A phenylalanine stands out among the small and charged side chains on one helical face of the target, a coiled coil domain-containing protein from Aminivibrio. The binder is an 87-residue miniprotein. All structures and binding outcomes here come from computational prediction, not from measurement.

Target sequence: MSTREAYKNKIEAELELAQAQLDQLKAQAKISSADAAIEFTKEIQDLEKNVSNTKTRIKELSAADDTAWTDFKEGADHAWSALKTSVSNAAARFHK

Starting binder: MSILEIIEELRRRGDVRAAVEFIRELRERFRFSDDPEVQEVLRALLGLARKIESSGSPERVRIGFSVMEIIVENKPGVVERIERRLQ

Modelled complex:
């Protein structure tokens, strides 16, 4: 219980940080030139959808029984790691 | 007719056998692909489908499909490469 709850809390906190990072990028895009902002806004919107969907699915997994948690945690962890990388890459490209 | 749309439909139906068959066919189509990211995604999806098939309570089926969906959603570049070869 405590290990699983700690994992859930960590991932949910990291998803909140990813959303905050995306919020910052949105604000910065509004200040930037219109041409740069248009292309980048689509990518940010797609990432926001993915963050929201991942939050929902982590909640579903964390409420599941221990057997489902054990069997499916690795797949969820892999998917979340990919999302973290995508958000980080978007932020890096914007600052160039 | 995206991979995500197919998986979402199979989840709605709870059709685990169809999900295993769909992913197995994808993996066979790409068996000799030299794209390691494609191989990794297809292996992960097939592993999940087999786990829900082997002990598929309704709750496990729902959770397993949900995890398959977030893998597909969060690796859109890899999925796009798979979809291009299907066309």
């Amino acid at each position: 219980m405590s290990t699983r709850e700690a994992y859930k809390n960590k991932i949910e906190a990291e998803l909140e940080l990813a959303q905050a990072q995306l919020d910052q990028l949105k604000a910065q895009a509004k200040i930037s030139s219109a041409d740069a902002a248009i292309e980048f806004t689509k990518e940010i919107q797609d990432l926001e959808k993915n963050v929201s969907n991942t939050k929902t699915r982590i909640k579903e997994l964390s409420a599941a029984d221990d057997t489902a948690w054990t069997d499916f945690k690795e797949g969820a962890d892999h998917a979340w790691s990919a999302l973290k990388t995508s958000v980080s890459n978007a932020a890096a490209r914007f600052h160039k | 007719m995206s991979i995500l749309e197919i998986i979402e439909e199979l989840r709605r139906r709870g059709d685990v056998r169809a999900a295993v068959e769909f992913i197995r066919e994808l993996r066979e189509r790409f068996r000799f692909s030299d794209d390691p990211e494609v191989q990794e995604v297809l292996r992960a999806l097939l592993g999940l489908a087999r786990k829900i098939e082997s002990s598929g309570s309704p709750e496990r089926v729902r959770i397993g499909f949900s995890v398959m969906e977030i893998i597909v959603e969060n690796k859109p570049g890899v999925v796009e490469r798979i979809e291009r070869r299907l066309q």

In the starting model, binder helices 3 and 4 meet around that residue, target Phe72, with the target's Arg57, Glu60 and Asp71 supplying charged partners. Each mutant is made from, and compared with, the best design so far, called the template.

Q: Binder helix 4 takes three substitutions: glutamate 59 to isoleucine, glutamate 69 to asparagine and isoleucine 70 to valine. Glu59 grazes target Ala64, Glu69 forms a salt bridge with target Arg57, and Ile70 rests against target Arg57 and Ala79. What happens?

A: The mutant is predicted to bind far worse, and it cannot be placed reliably on the target. Losing a charge pair and shrinking a hydrophobic side chain beside Arg57 may both contribute.

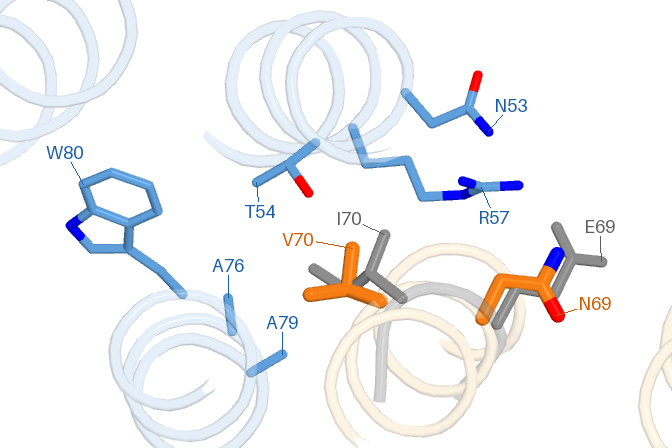
Isoleucine 70 to valine and glutamate 69 to asparagine are laid onto the template's pose, with old side chains gray, new ones orange and target residues, including Arg57 and Ala79, blue. Only one of the repeated predictions is pictured each time, with dashes for its possible hydrogen bonds; a bond that most other predictions lack is treated as absent in the text.

Q: What about glutamate 69 to tyrosine, isoleucine 70 to threonine and glutamate 73 to tyrosine? Both binder glutamates pair with target Arg57, Glu73 also hydrogen bonds to target Asn53, and Ile70 lies against target Arg57 and Ala79.

A: This mutant ranks worse, and its position on the target is uncertain. It removes the arginine's acidic partners and makes position 70 more polar, though these effects cannot be separated.

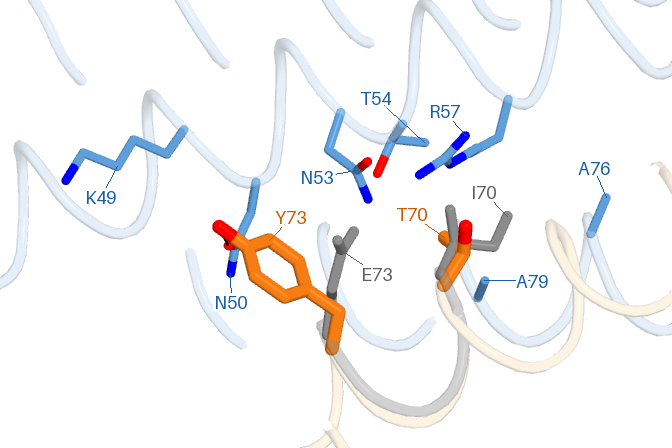
Isoleucine 70 to threonine and glutamate 73 to tyrosine appear near target Asn53, Arg57 and Ala79.

Q: Binder Val67, in helix 4, sits against target Gly75. How does valine 67 to phenylalanine fare?

A: It is expected to be a far weaker binder, with no dependable docking. The large ring may not fit among the side chains that surround it in this template.

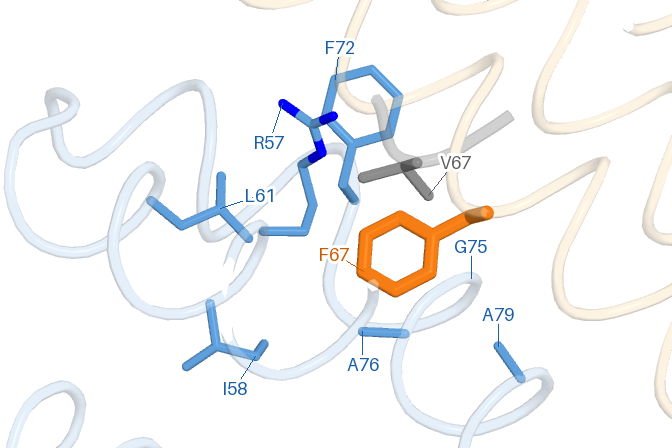
Valine 67 to phenylalanine is shown among target Leu61, Phe72, Gly75 and Ala76.

Q: Suppose valine 67 to phenylalanine comes with isoleucine 70 to leucine and lysine 75 to alanine. Val67 meets target Gly75, and Ile70 meets target Arg57 and Ala79. Lys75, in a binder loop, hydrogen bonds to target His78 and touches target Ala82. What is the result?

A: The mutant is predicted to bind far better and becomes the template. Phe67 reaches target Arg57, Leu61 and Ala76, while Leu70 spreads over target Asn53, Thr54, Arg57 and Ala79. Ala75 only brushes target Ala82 and Ser86. In binder helix 3, Arg43 gains a salt bridge to target Glu74, Ala44 meets target His78 and Leu48 meets target Gly75. Binder Arg11 is no longer near the like charge of target Arg57, Ser66 loses its hydrogen bond to that arginine, and Ile71 leaves target Gly75.

Since Phe67 alone ranks far worse, one or both companion substitutions must matter. They may let the helices settle so that the ring can be buried.

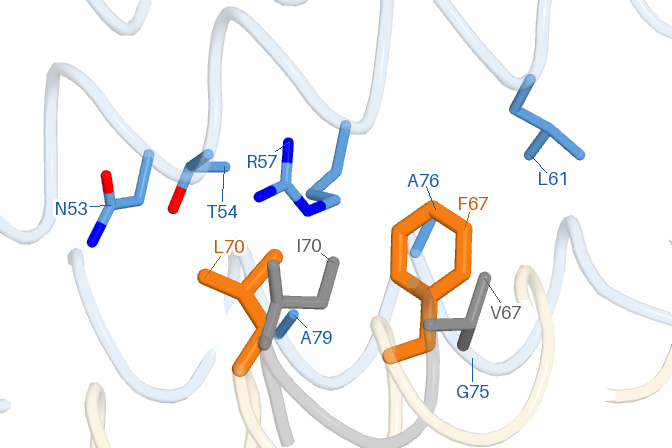
Isoleucine 70 to leucine and valine 67 to phenylalanine face target Thr54, Arg57, Leu61, Ala76 and Ala79.

Q: In this template, Ile63 of helix 4 contacts target Phe72. What does isoleucine 63 to methionine do?

A: It is predicted to improve binding and is carried forward. Met63 keeps the Phe72 contact and adds target Ala64, probably because a longer, unbranched side chain can reach further across this nonpolar patch.

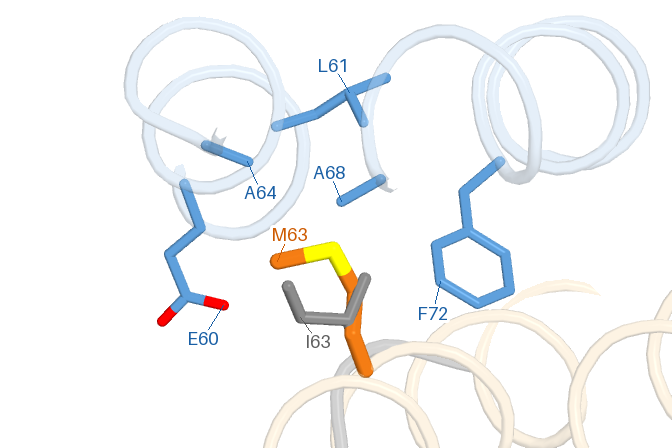
Isoleucine 63 to methionine is drawn with target Leu61, Ala64 and Phe72.

Q: Binder Arg60, in helix 4, lies along target Asp71 and Phe72 and forms a salt bridge with the aspartate. What follows from arginine 60 to aspartate?

A: The mutant ranks far worse. Asp60 still touches Phe72, and binder Ser66 regains its hydrogen bond to target Arg57, but a negative charge now sits beside Asp71. Turning attraction into repulsion is the likely cost.

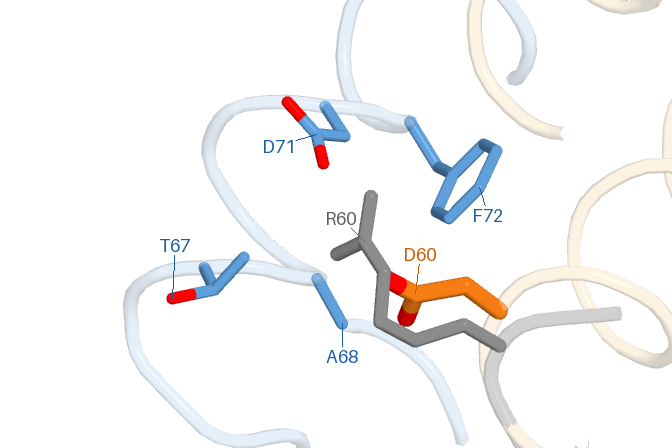
Arginine 60 to aspartate is seen beside target Asp71 and Phe72.

Q: What if arginine 60 to aspartate is joined by alanine 18 to glycine and serine 66 to aspartate? Arg60 pairs with target Asp71, Ala18 in helix 2 has no lasting target contact, and Ser66 in helix 4 skims target Arg57.

A: A far weaker binder is expected, and no trustworthy complex emerges. The charge reversal is already costly alone; a second acid and a helix-loosening glycine may add to it.

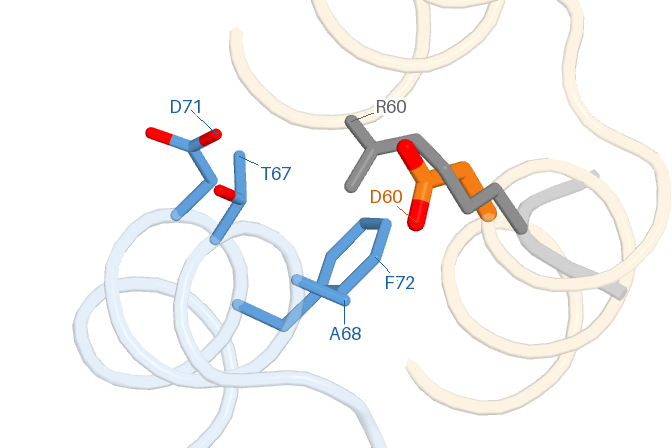
This mutant's arginine 60 to aspartate substitution is pictured with target Thr67, Ala68, Asp71 and Phe72.

Q: Binder Asp34 lies in a loop and makes no consistent contact with the target. How does aspartate 34 to arginine compare?

A: It ranks about the same, so the template stays. Arg34 finds no regular partner either, suggesting that charge matters little at this position.

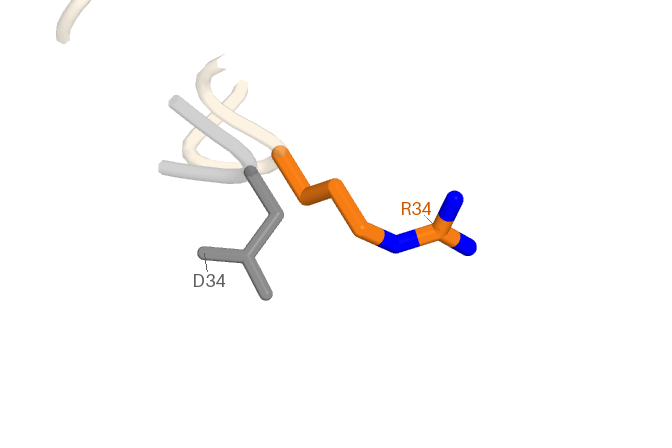
Aspartate 34 to arginine is shown with no target residue close enough to draw.

Q: Another mutant combines lysine 51 to isoleucine, arginine 60 to methionine and phenylalanine 67 to tyrosine. Lys51 in helix 3 leans on target Asp71, Arg60 pairs with that aspartate, and Phe67 nestles among target Arg57, Leu61, Phe72 and Ala76. What is predicted?

A: Binding is predicted to be far worse, with no clear arrangement of the two chains. Plausible causes are the loss of positive charge around Asp71 and a hydroxyl pushed into largely nonpolar surroundings.

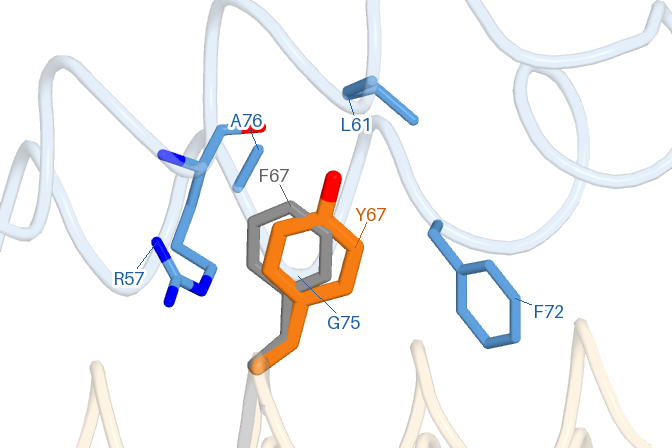
Phenylalanine 67 to tyrosine is overlaid on the template's pose, near target Arg57, Leu61, Phe72 and Ala76.

Q: Binder Ser54, in helix 3, has no steady partner on the target. What comes of serine 54 to alanine?

A: Predicted binding is essentially unchanged, and the substitution is not kept. Alanine generally suits helices, but it makes no lasting target contact here.

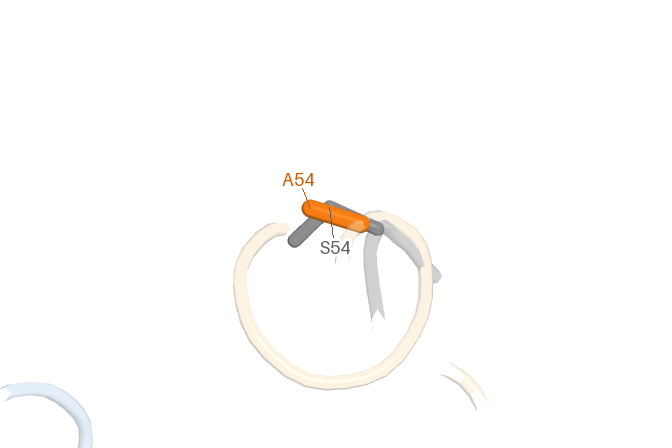
Serine 54 to alanine appears without any nearby target residue.

Q: Binder Ser66 makes only glancing contact with target Arg57. What does serine 66 to aspartate do on its own?

A: It is predicted to impair binding severely. Asp66 ends up near target Glu60, and binder Phe67 loses contact with Arg57. Binder Lys51 gains interactions with target Phe72, Glu74 and the Asp71 backbone, but these apparently cannot offset the charge repulsion and disturbed packing.

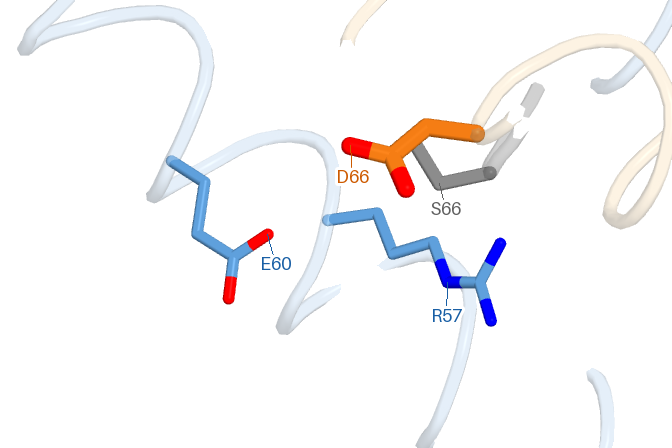
Serine 66 to aspartate is drawn with target Arg57 and Glu60.

Q: Consider serine 66 to tyrosine, alanine 75 to leucine and, in helix 5, proline 76 to methionine. The old residues touch the target only lightly: Ser66 at Arg57, Ala75 at Ala82 and Ser86, and Pro76 at Ser86. How does the mutant rank?

A: It ranks far worse and has no well-defined binding mode, so contacts offer no explanation. Added bulk could crowd the interface, or losing proline could reshape the start of helix 5.

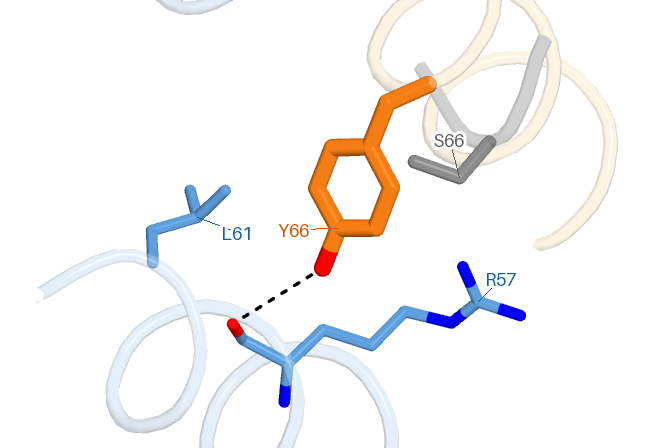
Serine 66 to tyrosine is shown near target Arg57 and Leu61.

Q: And serine 66 to glutamate, again replacing the binder residue that grazes target Arg57?

A: This too is expected to be a far weaker binder. Glu66 makes a backbone hydrogen bond with Arg57 and touches target Leu61, while binder Lys51 bonds to the target's Asp71 backbone. These contacts do not explain the drop. Every replacement tried is larger than serine, so space may be limited.

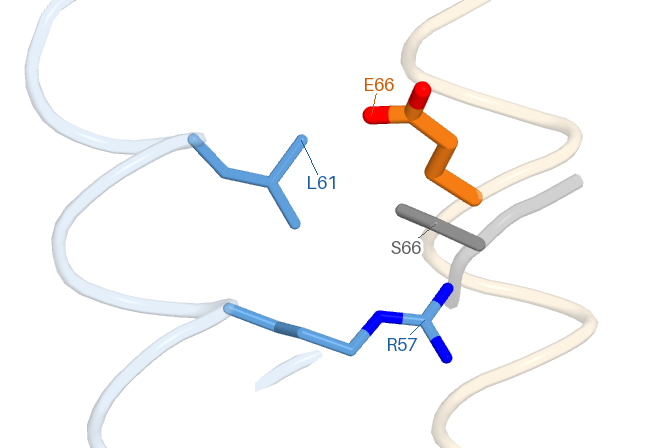
Serine 66 to glutamate lies alongside target Arg57 and Leu61.

Q: What is the effect of leucine 48 to isoleucine, arginine 60 to phenylalanine and isoleucine 71 to valine? Leu48 covers target Phe72 and Gly75, Arg60 engages target Asp71 and Phe72, and Ile71 in helix 4 rests on target His78 and Ala79.

A: The mutant is predicted to bind far worse, and its placement is unreliable. The missing salt bridge is one suspect, but even the two conservative substitutions could loosen closely fitted helices.

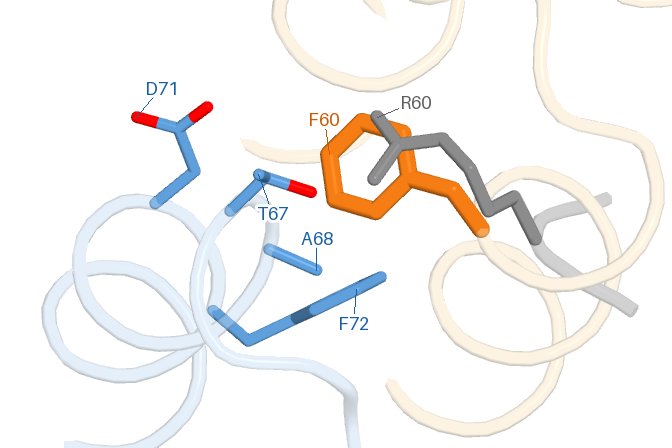
Arginine 60 to phenylalanine is pictured next to target Asp71 and Phe72.

Q: Binder Leu48 presses against target Phe72 and Gly75. How does leucine 48 to histidine fare alone?

A: It ranks far worse, with no convincing fit to the target. A polar imidazole is probably a poor match for the surface formed by a phenyl ring and a glycine.

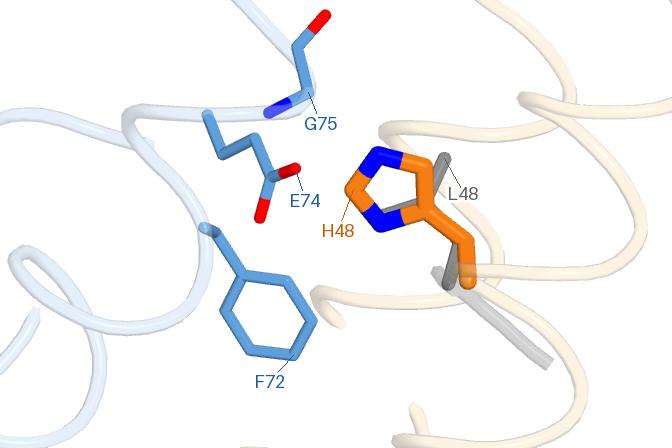
Leucine 48 to histidine faces target Phe72, Glu74 and Gly75.

Q: Binder Arg62, in helix 4, forms a salt bridge with target Glu60. What happens with arginine 62 to histidine?

A: The mutant is predicted to bind about as well as the template, which is retained. His62 hardly reaches Glu60, while binder Lys51 picks up target Phe72 and Met63 picks up target Leu61. Either this salt bridge contributes little or the new packing compensates.

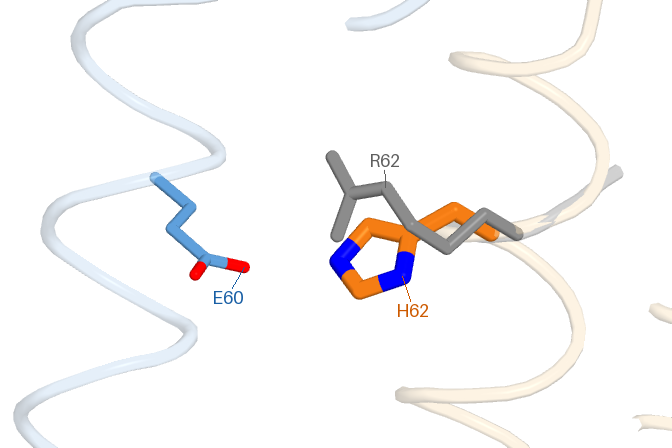
Arginine 62 to histidine is shown with target Glu60.

Q: What of leucine 48 to serine, arginine 60 to glutamine and phenylalanine 67 to glutamate? All three old residues touch target Phe72. Leu48 also meets target Gly75, Arg60 pairs with target Asp71, and Phe67 reaches target Arg57, Leu61 and Ala76.

A: Together they are predicted to impair binding greatly, leaving no credible complex. Stripping hydrophobic cover from Phe72 while removing a salt bridge is a likely reason, although no single substitution can be blamed.

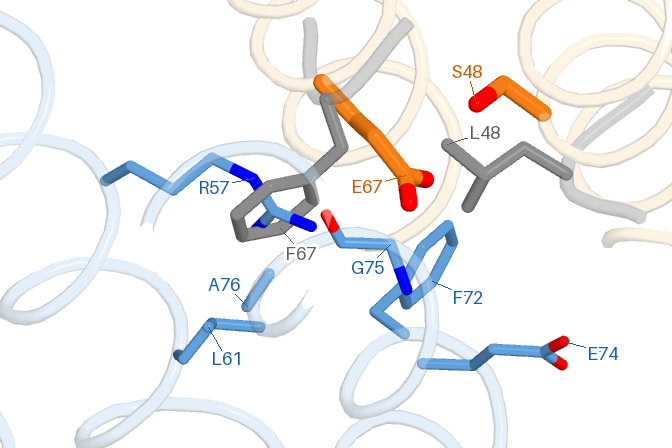
Phenylalanine 67 to glutamate and leucine 48 to serine appear among target Arg57, Leu61, Phe72 and Gly75.

The best design overall carries isoleucine 63 to methionine, valine 67 to phenylalanine, isoleucine 70 to leucine and lysine 75 to alanine. It is predicted to bind far better than the starting binder, with a confidently modelled interface.

Final binder: MSILEIIEELRRRGDVRAAVEFIRELRERFRFSDDPEVQEVLRALLGLARKIESSGSPERVRMGFSFMELIVENAPGVVERIERRLQ

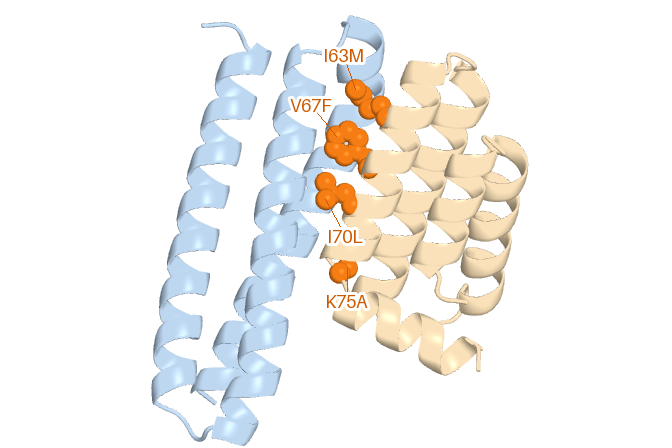
The whole final complex shows the target in pale blue, the binder in pale orange and the side chains that differ from the start as orange spheres.

The predictions favor hydrophobic side chains around target Phe72, supplied by binder Leu48, Met63 and Phe67, with Leu70 and Ile71 extending the patch over target Ala79. Phe67 is favored in the company of Leu70 and Ala75, but not as a lone change to the starting binder. They also favor arginine at binder position 60, opposite target Asp71, whereas position 62 tolerates histidine. Binder Glu40, Arg43 and Asn74 add modelled polar contacts to target His78, Glu74 and Thr54, respectively, though no mutant tests them. The things to avoid are a polar residue at binder position 48, a negative charge at 60 or 66 and, less certainly, bulk at 66 or polarity at 67.